The target is very short patch repair endonuclease, an enzyme that nicks DNA at T:G mismatches; the sequence shown may be just one domain of it.

Target sequence: MIDTLSPEQRSERMARIRGRDTKPELSIRKALHARGFRYRLHDKRLPGKPDLVFPSRRKIVFVHGCFWHMHGDACALARMPKSNLDFWRAKLEGNRTRDAMKLEQLGAMGWKVLVVWECELRDMESVLTRLMTFLNEDAGEMK

Starting binder, a 91-residue minibinder: GSKRALRKLKRIMKKLPKKTRRQVERLVRRFIREVNKAKIKDIKKLFKKYFDKIMKTFEDNGISEDEGRKVLMAFTDLQEALKKEREAAAQ

Co-folded model of the target and the binder:
Amino acid sequence: MIDTLSPEQRSERMARIRGRDTKPELSIRKALHARGFRYRLHDKRLPGKPDLVFPSRRKIVFVHGCFWHMHGDACALARMPKSNLDFWRAKLEGNRTRDAMKLEQLGAMGWKVLVVWECELRDMESVLTRLMTFLNEDAGEMK
Amino acid sequence: GSKRALRKLKRIMKKLPKKTRRQVERLVRRFIREVNKAKIKDIKKLFKKYFDKIMKTFEDNGISEDEGRKVLMAFTDLQEALKKEREAAAQ
Repeated sequence: MIDTLSPEQRSERMARIRGRDTKPELSIRKALHARGFRYRLHDKRLPGKPDLVFPSRRKIVFVHGCFWHMHGDACALARMPKSNLDFWRAKLEGNRTRDAMKLEQLGAMGWKVLVVWECELRDMESVLTRLMTFLNEDAGEMK
Repeated sequence: GSKRALRKLKRIMKKLPKKTRRQVERLVRRFIREVNKAKIKDIKKLFKKYFDKIMKTFEDNGISEDEGRKVLMAFTDLQEALKKEREAAAQ
């Protein structure tokens, strides 16, 4: 079951066939899959429906869009719009609050979580190094 | 005005993949028709409905939130322009 294509993996396959740009999450998934990592996608039973779930490793990876998840004032991709600011601020701050709540819930359930920001994908090699270190780390087993 | 906002939204939507662009264009046309028929007090509810539908369309077609951001910002500007025009006409 885990080794069969999920609905999300089928959508990725179709996107590649059509030659379409892929979303940031897809770039990470391709790189990890190519390196032999296997994962579940968007597990609905977990807080936040995490983008990538590694059950055997008890680890989760989120891939966050910088604007929608309010990466920070220093991030060019996260800058607030110049118009409709009240609407956008309420929307984005709500997302950030929910993100924090979901991370806390996952931690309480014993999951280790890494967040990768879309802006960091400009240096995929650095991101992959962080991901592989995170996924191969035995911190939970070492205590 | 709303005509300018719609031209900008159309220009931004041209950057979307063709299938996704067609789906969003249909949603925008339907939104405008419903706003024209609705009471001013209901426009905010219609905006939220169609904003969520466009977000869902992006999710279903693998469009990242950042890729769709410009479209959603332009759609929000269109809604604001339409609402202002309805309010001005009611005075």

The site combines target loop residues, including F67, W68, H69, P81, S83 and N84, with helical F87, W88 and K91. The binder faces it with helix 3 (F47, F51, M55) and helix 4 (E65, R69, L72, M73, T76, D77). All structures and binding outcomes here are computed, not measured in the lab. Each variant mutates the working design, the best binder so far.

## Variant 1: position 51

Problem: Predict which way F51→Y shifts affinity.

Solution: Downward; affinity likely drops. In helix 3, F51 rests against target F87, W88 and K91, whereas the tyrosine variant cannot be placed reliably. The added hydroxyl may be costly to bury among these rings.

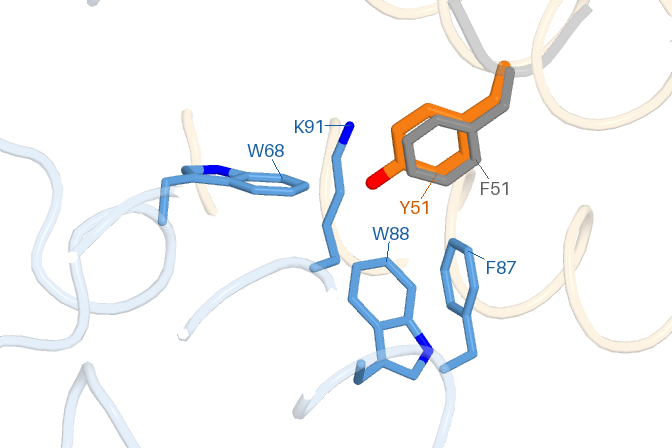
F51→Y beside target W68, F87, W88 and K91, with the old side chain gray, the new one orange and target residues blue. Only one of the repeated predictions is pictured each time, with dashes for its possible hydrogen bonds; the text counts only contacts that most of the models share.

## Variant 2: positions 65 and 66

Problem: Does E65→F/D66→P give the target a stronger partner?

Solution: No, a weaker one is predicted. In helix 4, E65 lies against target W68 and shares a backbone hydrogen bond with it, while D66 has no lasting contact. The variant's binding geometry is uncertain. Proline may distort the helix, but either mutation could be responsible.

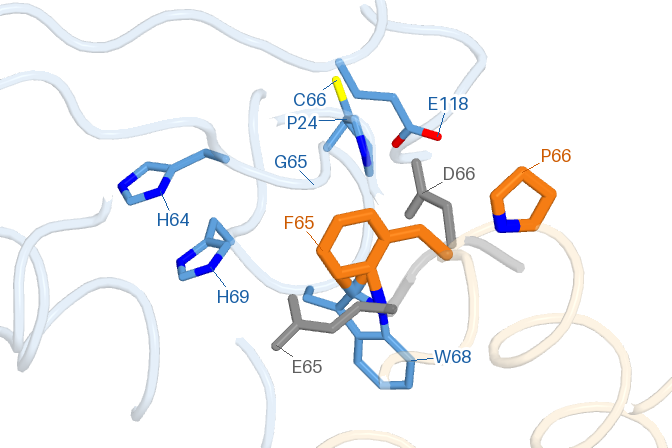
E65→F/D66→P near target G65, W68 and H69.

## Variant 3: position 76

Problem: Summarise how T76→I affects binding.

Solution: Greatly reduced binding is predicted. T76, in helix 4, meets target N84 and F87; with isoleucine, no trustworthy arrangement emerges. A small, polar side chain probably suits the space beside that asparagine better.

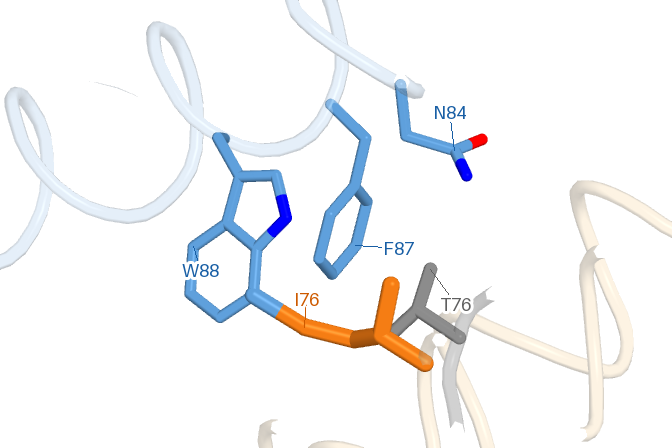
T76→I with target N84, F87 and W88.

## Variant 4: position 69

Problem: In which direction does R69→I move affinity?

Solution: Upward; affinity likely rises. R69, in helix 4, contacts only target F67, while isoleucine also reaches W68 and W88. A compact hydrophobic group plausibly fits these rings better than a long, charged one. The binder repositions, its E65 gaining a hydrogen bond to target H69 and its M73 leaving target P81. R69→I is carried forward.

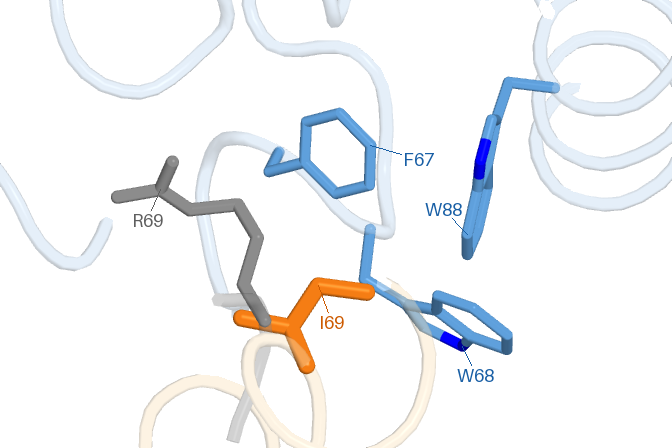
R69→I with target F67, W68 and W88.

## Variant 5: positions 47 and 59

Problem: Would F47→Y/E59→D bind more tightly than the working design?

Solution: No, it is expected to bind far more weakly. Both mutations lie in helix 3. Tyrosine keeps the contact with target F87, while the salt bridge from position 59 switches from target K49 to K23. Binder E65 loses target H69, and binder T76 loses target W88. This variant alone cannot apportion the blame.

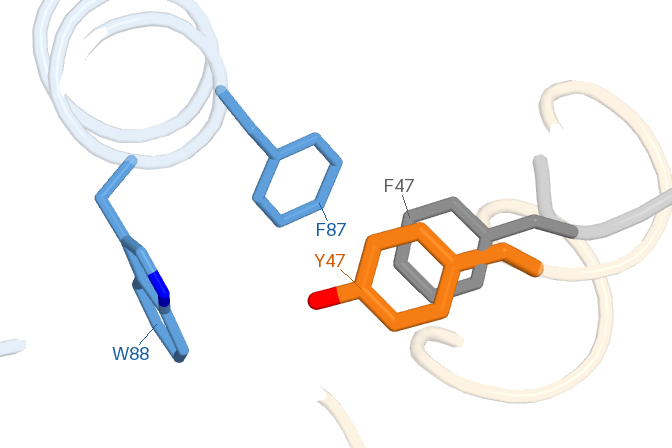
F47→Y with target F87 and W88.

## Variant 6: position 59

Problem: What does E59→D alone do to binding?

Solution: Predicted binding is essentially unaltered, so the mutation is not kept. The shorter acid still forms the salt bridge to target K49. This points to tyrosine 47, alone or in combination, as the previous variant's problem.

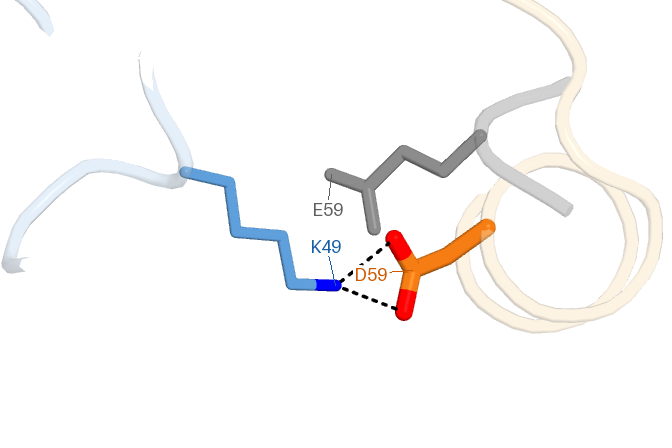
E59→D with target K49.

## Variant 7: positions 55 and 59

Problem: Predict the affinity shift for M55→E/E59→D.

Solution: Upward; affinity likely rises. In helix 3, glutamate preserves methionine's contact with target W68 and adds a salt bridge to target K91, while D59 still pairs with target K49. Binder E80 gains a hydrogen bond to target N84, although binder I69 loses target W88 and binder D77 loses its bond to target S83. Since E59→D alone is neutral, the new charge pair probably explains the gain. Both mutations are kept.

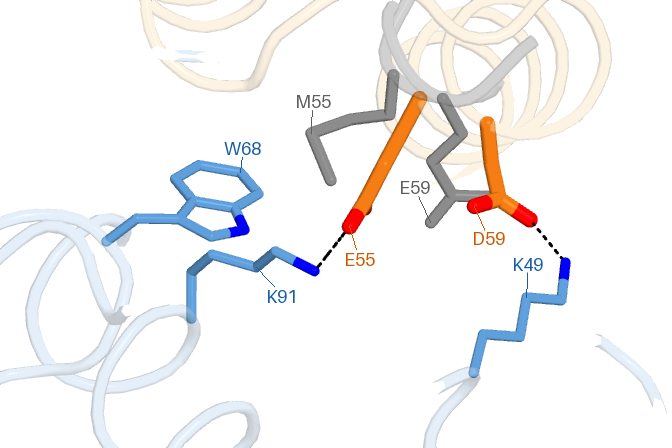
M55→E/E59→D with target K49, W68 and K91.

## Variant 8: positions 55 and 62

Problem: Is E55→F/G62→Q a stronger partner for the target?

Solution: No, a much weaker one is predicted. Phenylalanine still meets target W68 but cannot form a salt bridge with K91. Loop position 62 trades a glancing contact with target R20 for one with K23, and the binder shifts. The missing charge is a plausible cause, though replacing a flexible glycine may also matter.

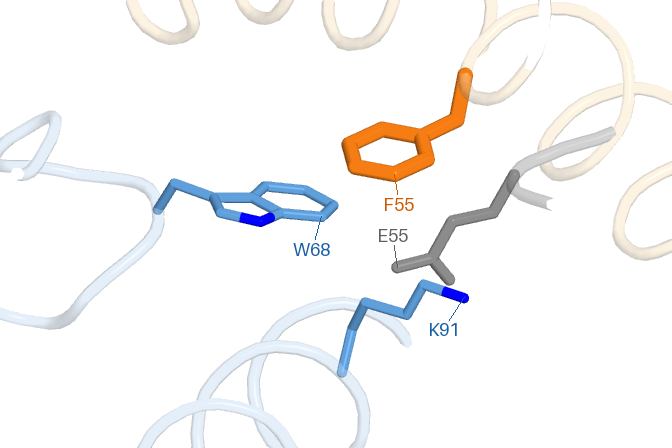
E55→F with target W68 and K91.

## Variant 9: position 73

Problem: Summarise the consequence of M73→F.

Solution: Sharply reduced binding is expected. In helix 4, M73 touches target F67 and W88; phenylalanine keeps both and adds P81. Nearby packing also grows, while binder E80 loses its bond to target N84. The contacts do not readily explain so large a drop, though a rigid ring may fit less comfortably than flexible methionine.

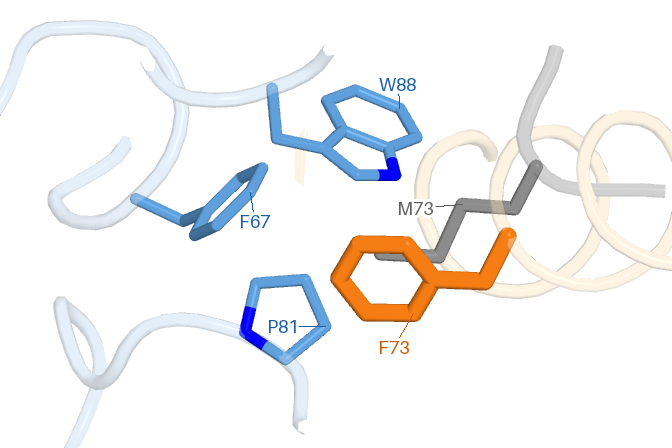
M73→F with target F67, P81 and W88.

## Variant 10: positions 55 and 76

Problem: Which way does E55→M/T76→L move affinity?

Solution: Downward; affinity likely drops steeply. Methionine retains target W68 but gives up the K91 salt bridge. Leucine extends position 76's contacts from target N84 to F87 and W88, and the binder moves. Both mutations may contribute: one undoes an apparently useful charge, and the other, like isoleucine earlier, replaces threonine with a larger nonpolar group.

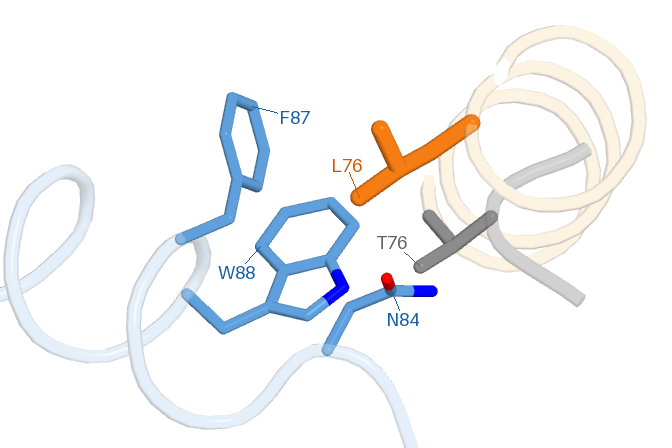
T76→L with target N84, F87 and W88.

## Variant 11: position 55

Problem: Does E55→S outperform the working design?

Solution: No, it is a weaker partner in the prediction. Serine loses both the packing on target W68 and the salt bridge to K91, and a new backbone hydrogen bond between binder G62 and target K23 does not compensate. Polarity alone seems insufficient here; reach and charge probably matter.

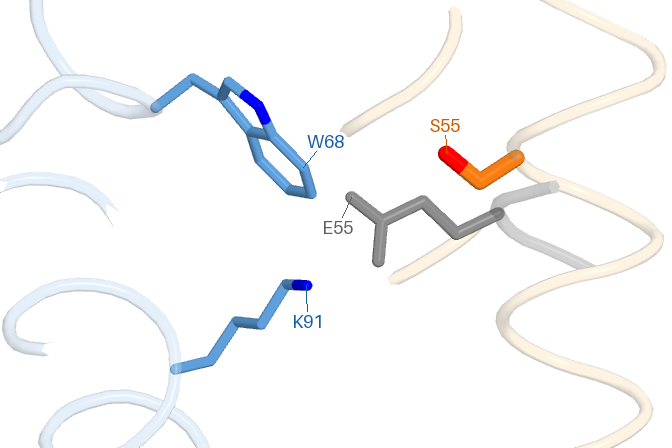
E55→S with target W68 and K91.

## Variant 12: positions 16 and 65

Problem: How does L16→F/E65→K affect binding?

Solution: Reduced binding is predicted. Loop residue L16 has no persistent target contact, and phenylalanine only grazes target R18. Lysine at 65 stays against target W68 but loses glutamate's hydrogen bond to H69. That loss is a reasonable suspect, although the two mutations are not separated.

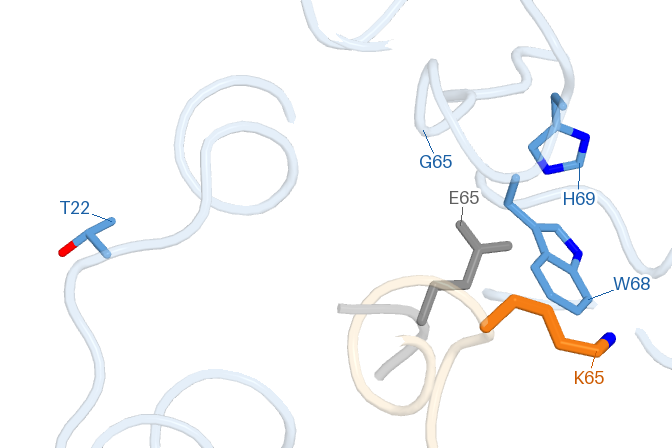
E65→K with target T22, G65, W68 and H69.

## Variant 13: positions 55 and 65

Problem: Predict the direction of the affinity change for E55→M/E65→F.

Solution: Downward; affinity likely falls. Both positions keep target W68, and phenylalanine adds target G65 and F67. However, the salt bridge to target K91 and the hydrogen bond to target H69 disappear. Extra nonpolar contact apparently cannot replace this pair of polar interactions.

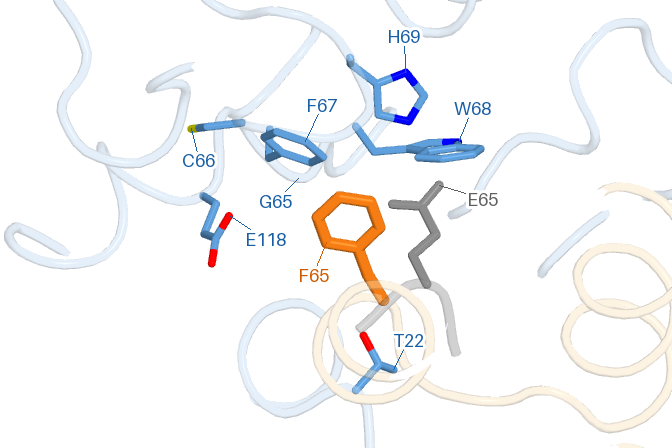
E65→F near target G65, F67, W68 and H69.

## Variant 14: positions 47 and 63

Problem: Does F47→L/I63→V give the target a stronger partner?

Solution: Yes, a stronger one is predicted. Leucine retains target F87, while loop position 63 loses its faint contact with target R20. Binder K48 now also meets target F87, and binder T76 forms hydrogen bonds to target W88 and, through backbone, N84. The salt bridge from binder D59 and the hydrogen bond from binder E80 are lost. Smaller side chains may let the helices settle better, but neither mutation can be credited alone. Both are carried forward.

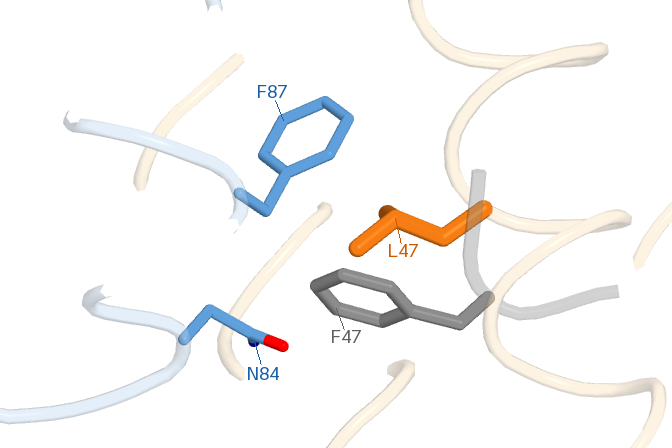
F47→L with target N84 and F87.

## Variant 15: positions 47 and 72

Problem: Summarise the effect of L47→A/L72→S.

Solution: Much weaker binding is expected. Alanine no longer reaches target F87. In helix 4, L72 lies against target W68, whereas serine touches W88 instead. Shrinking both leucines probably leaves the aromatic surface poorly covered, though their separate costs are unknown.

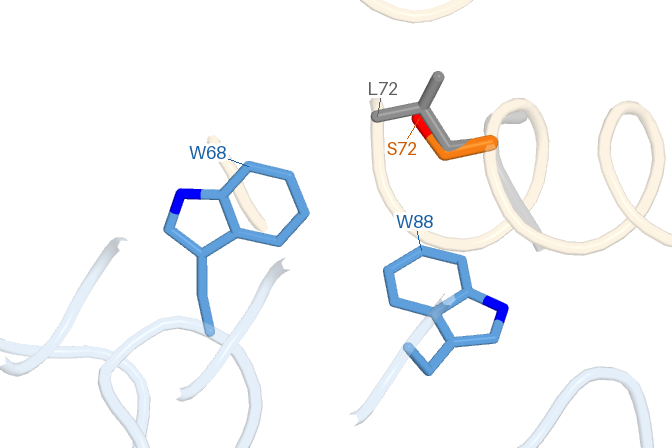
L72→S with target W68 and W88.

## Variant 16: position 51

Problem: Which way does F51→L shift affinity?

Solution: Downward; affinity likely drops a long way. F51 spans target W68, F87, W88 and K91, but leucine keeps only F87. Binder K48 also loses target F87, and binder T76 its hydrogen bond to target W88. Together with the tyrosine result, this suggests a need for a broad ring without a hydroxyl.

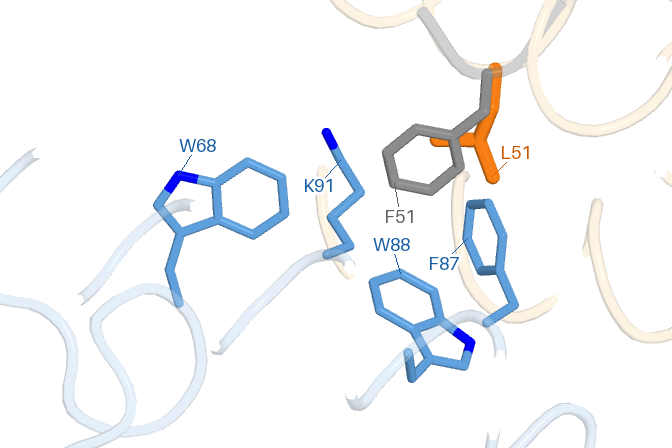
F51→L with target W68, F87, W88 and K91.

## What the target wants

The best design overall is variant 14, carrying F47→L/M55→E/E59→D/I63→V/R69→I. It is predicted to bind far better than the starting binder, with a confidently modelled interface.

Final sequence: GSKRALRKLKRIMKKLPKKTRRQVERLVRRFIREVNKAKIKDIKKLLKKYFDKIEKTFDDNGVSEDEGIKVLMAFTDLQEALKKEREAAAQ

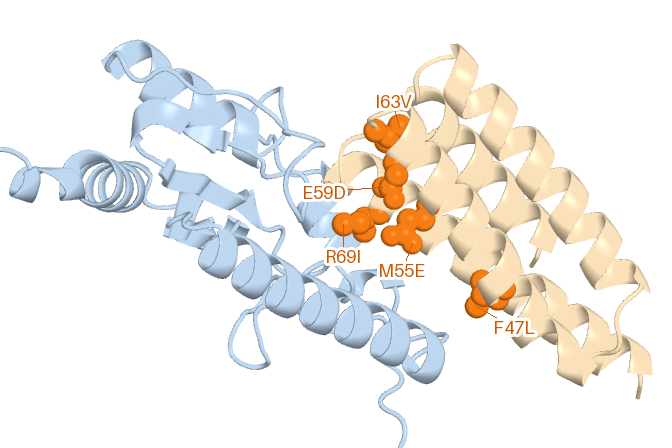
The whole final complex, with the target pale blue, the binder pale orange and side chains that differ from the start as orange spheres.

The predictions favor hydrophobic side chains from helices 3 and 4 covering the target's F67, W68, F87 and W88. Binder position 51 prefers phenylalanine, 69 a compact group such as isoleucine, and 73 methionine over phenylalanine. Leucine appears suitable at 47 and 72, although that evidence comes from paired mutations.

Around this core, the predictions favor specific polar partners: binder E55 for target K91, binder E65 for target H69, and binder T76 for target N84 and W88. Binder D77 and Q79 add modelled hydrogen bonds to target S83 and N84, respectively, but are untested, and either acid serves at binder position 59.

The predictions argue against tyrosine at binder position 51 and probably 47, larger nonpolar groups at 76, shrinking 47 and 72 together, and removing the glutamates at 55 or, less certainly, 65. Added bulk often makes more contacts here while lowering predicted affinity, so favor a close fit that preserves the polar pairs.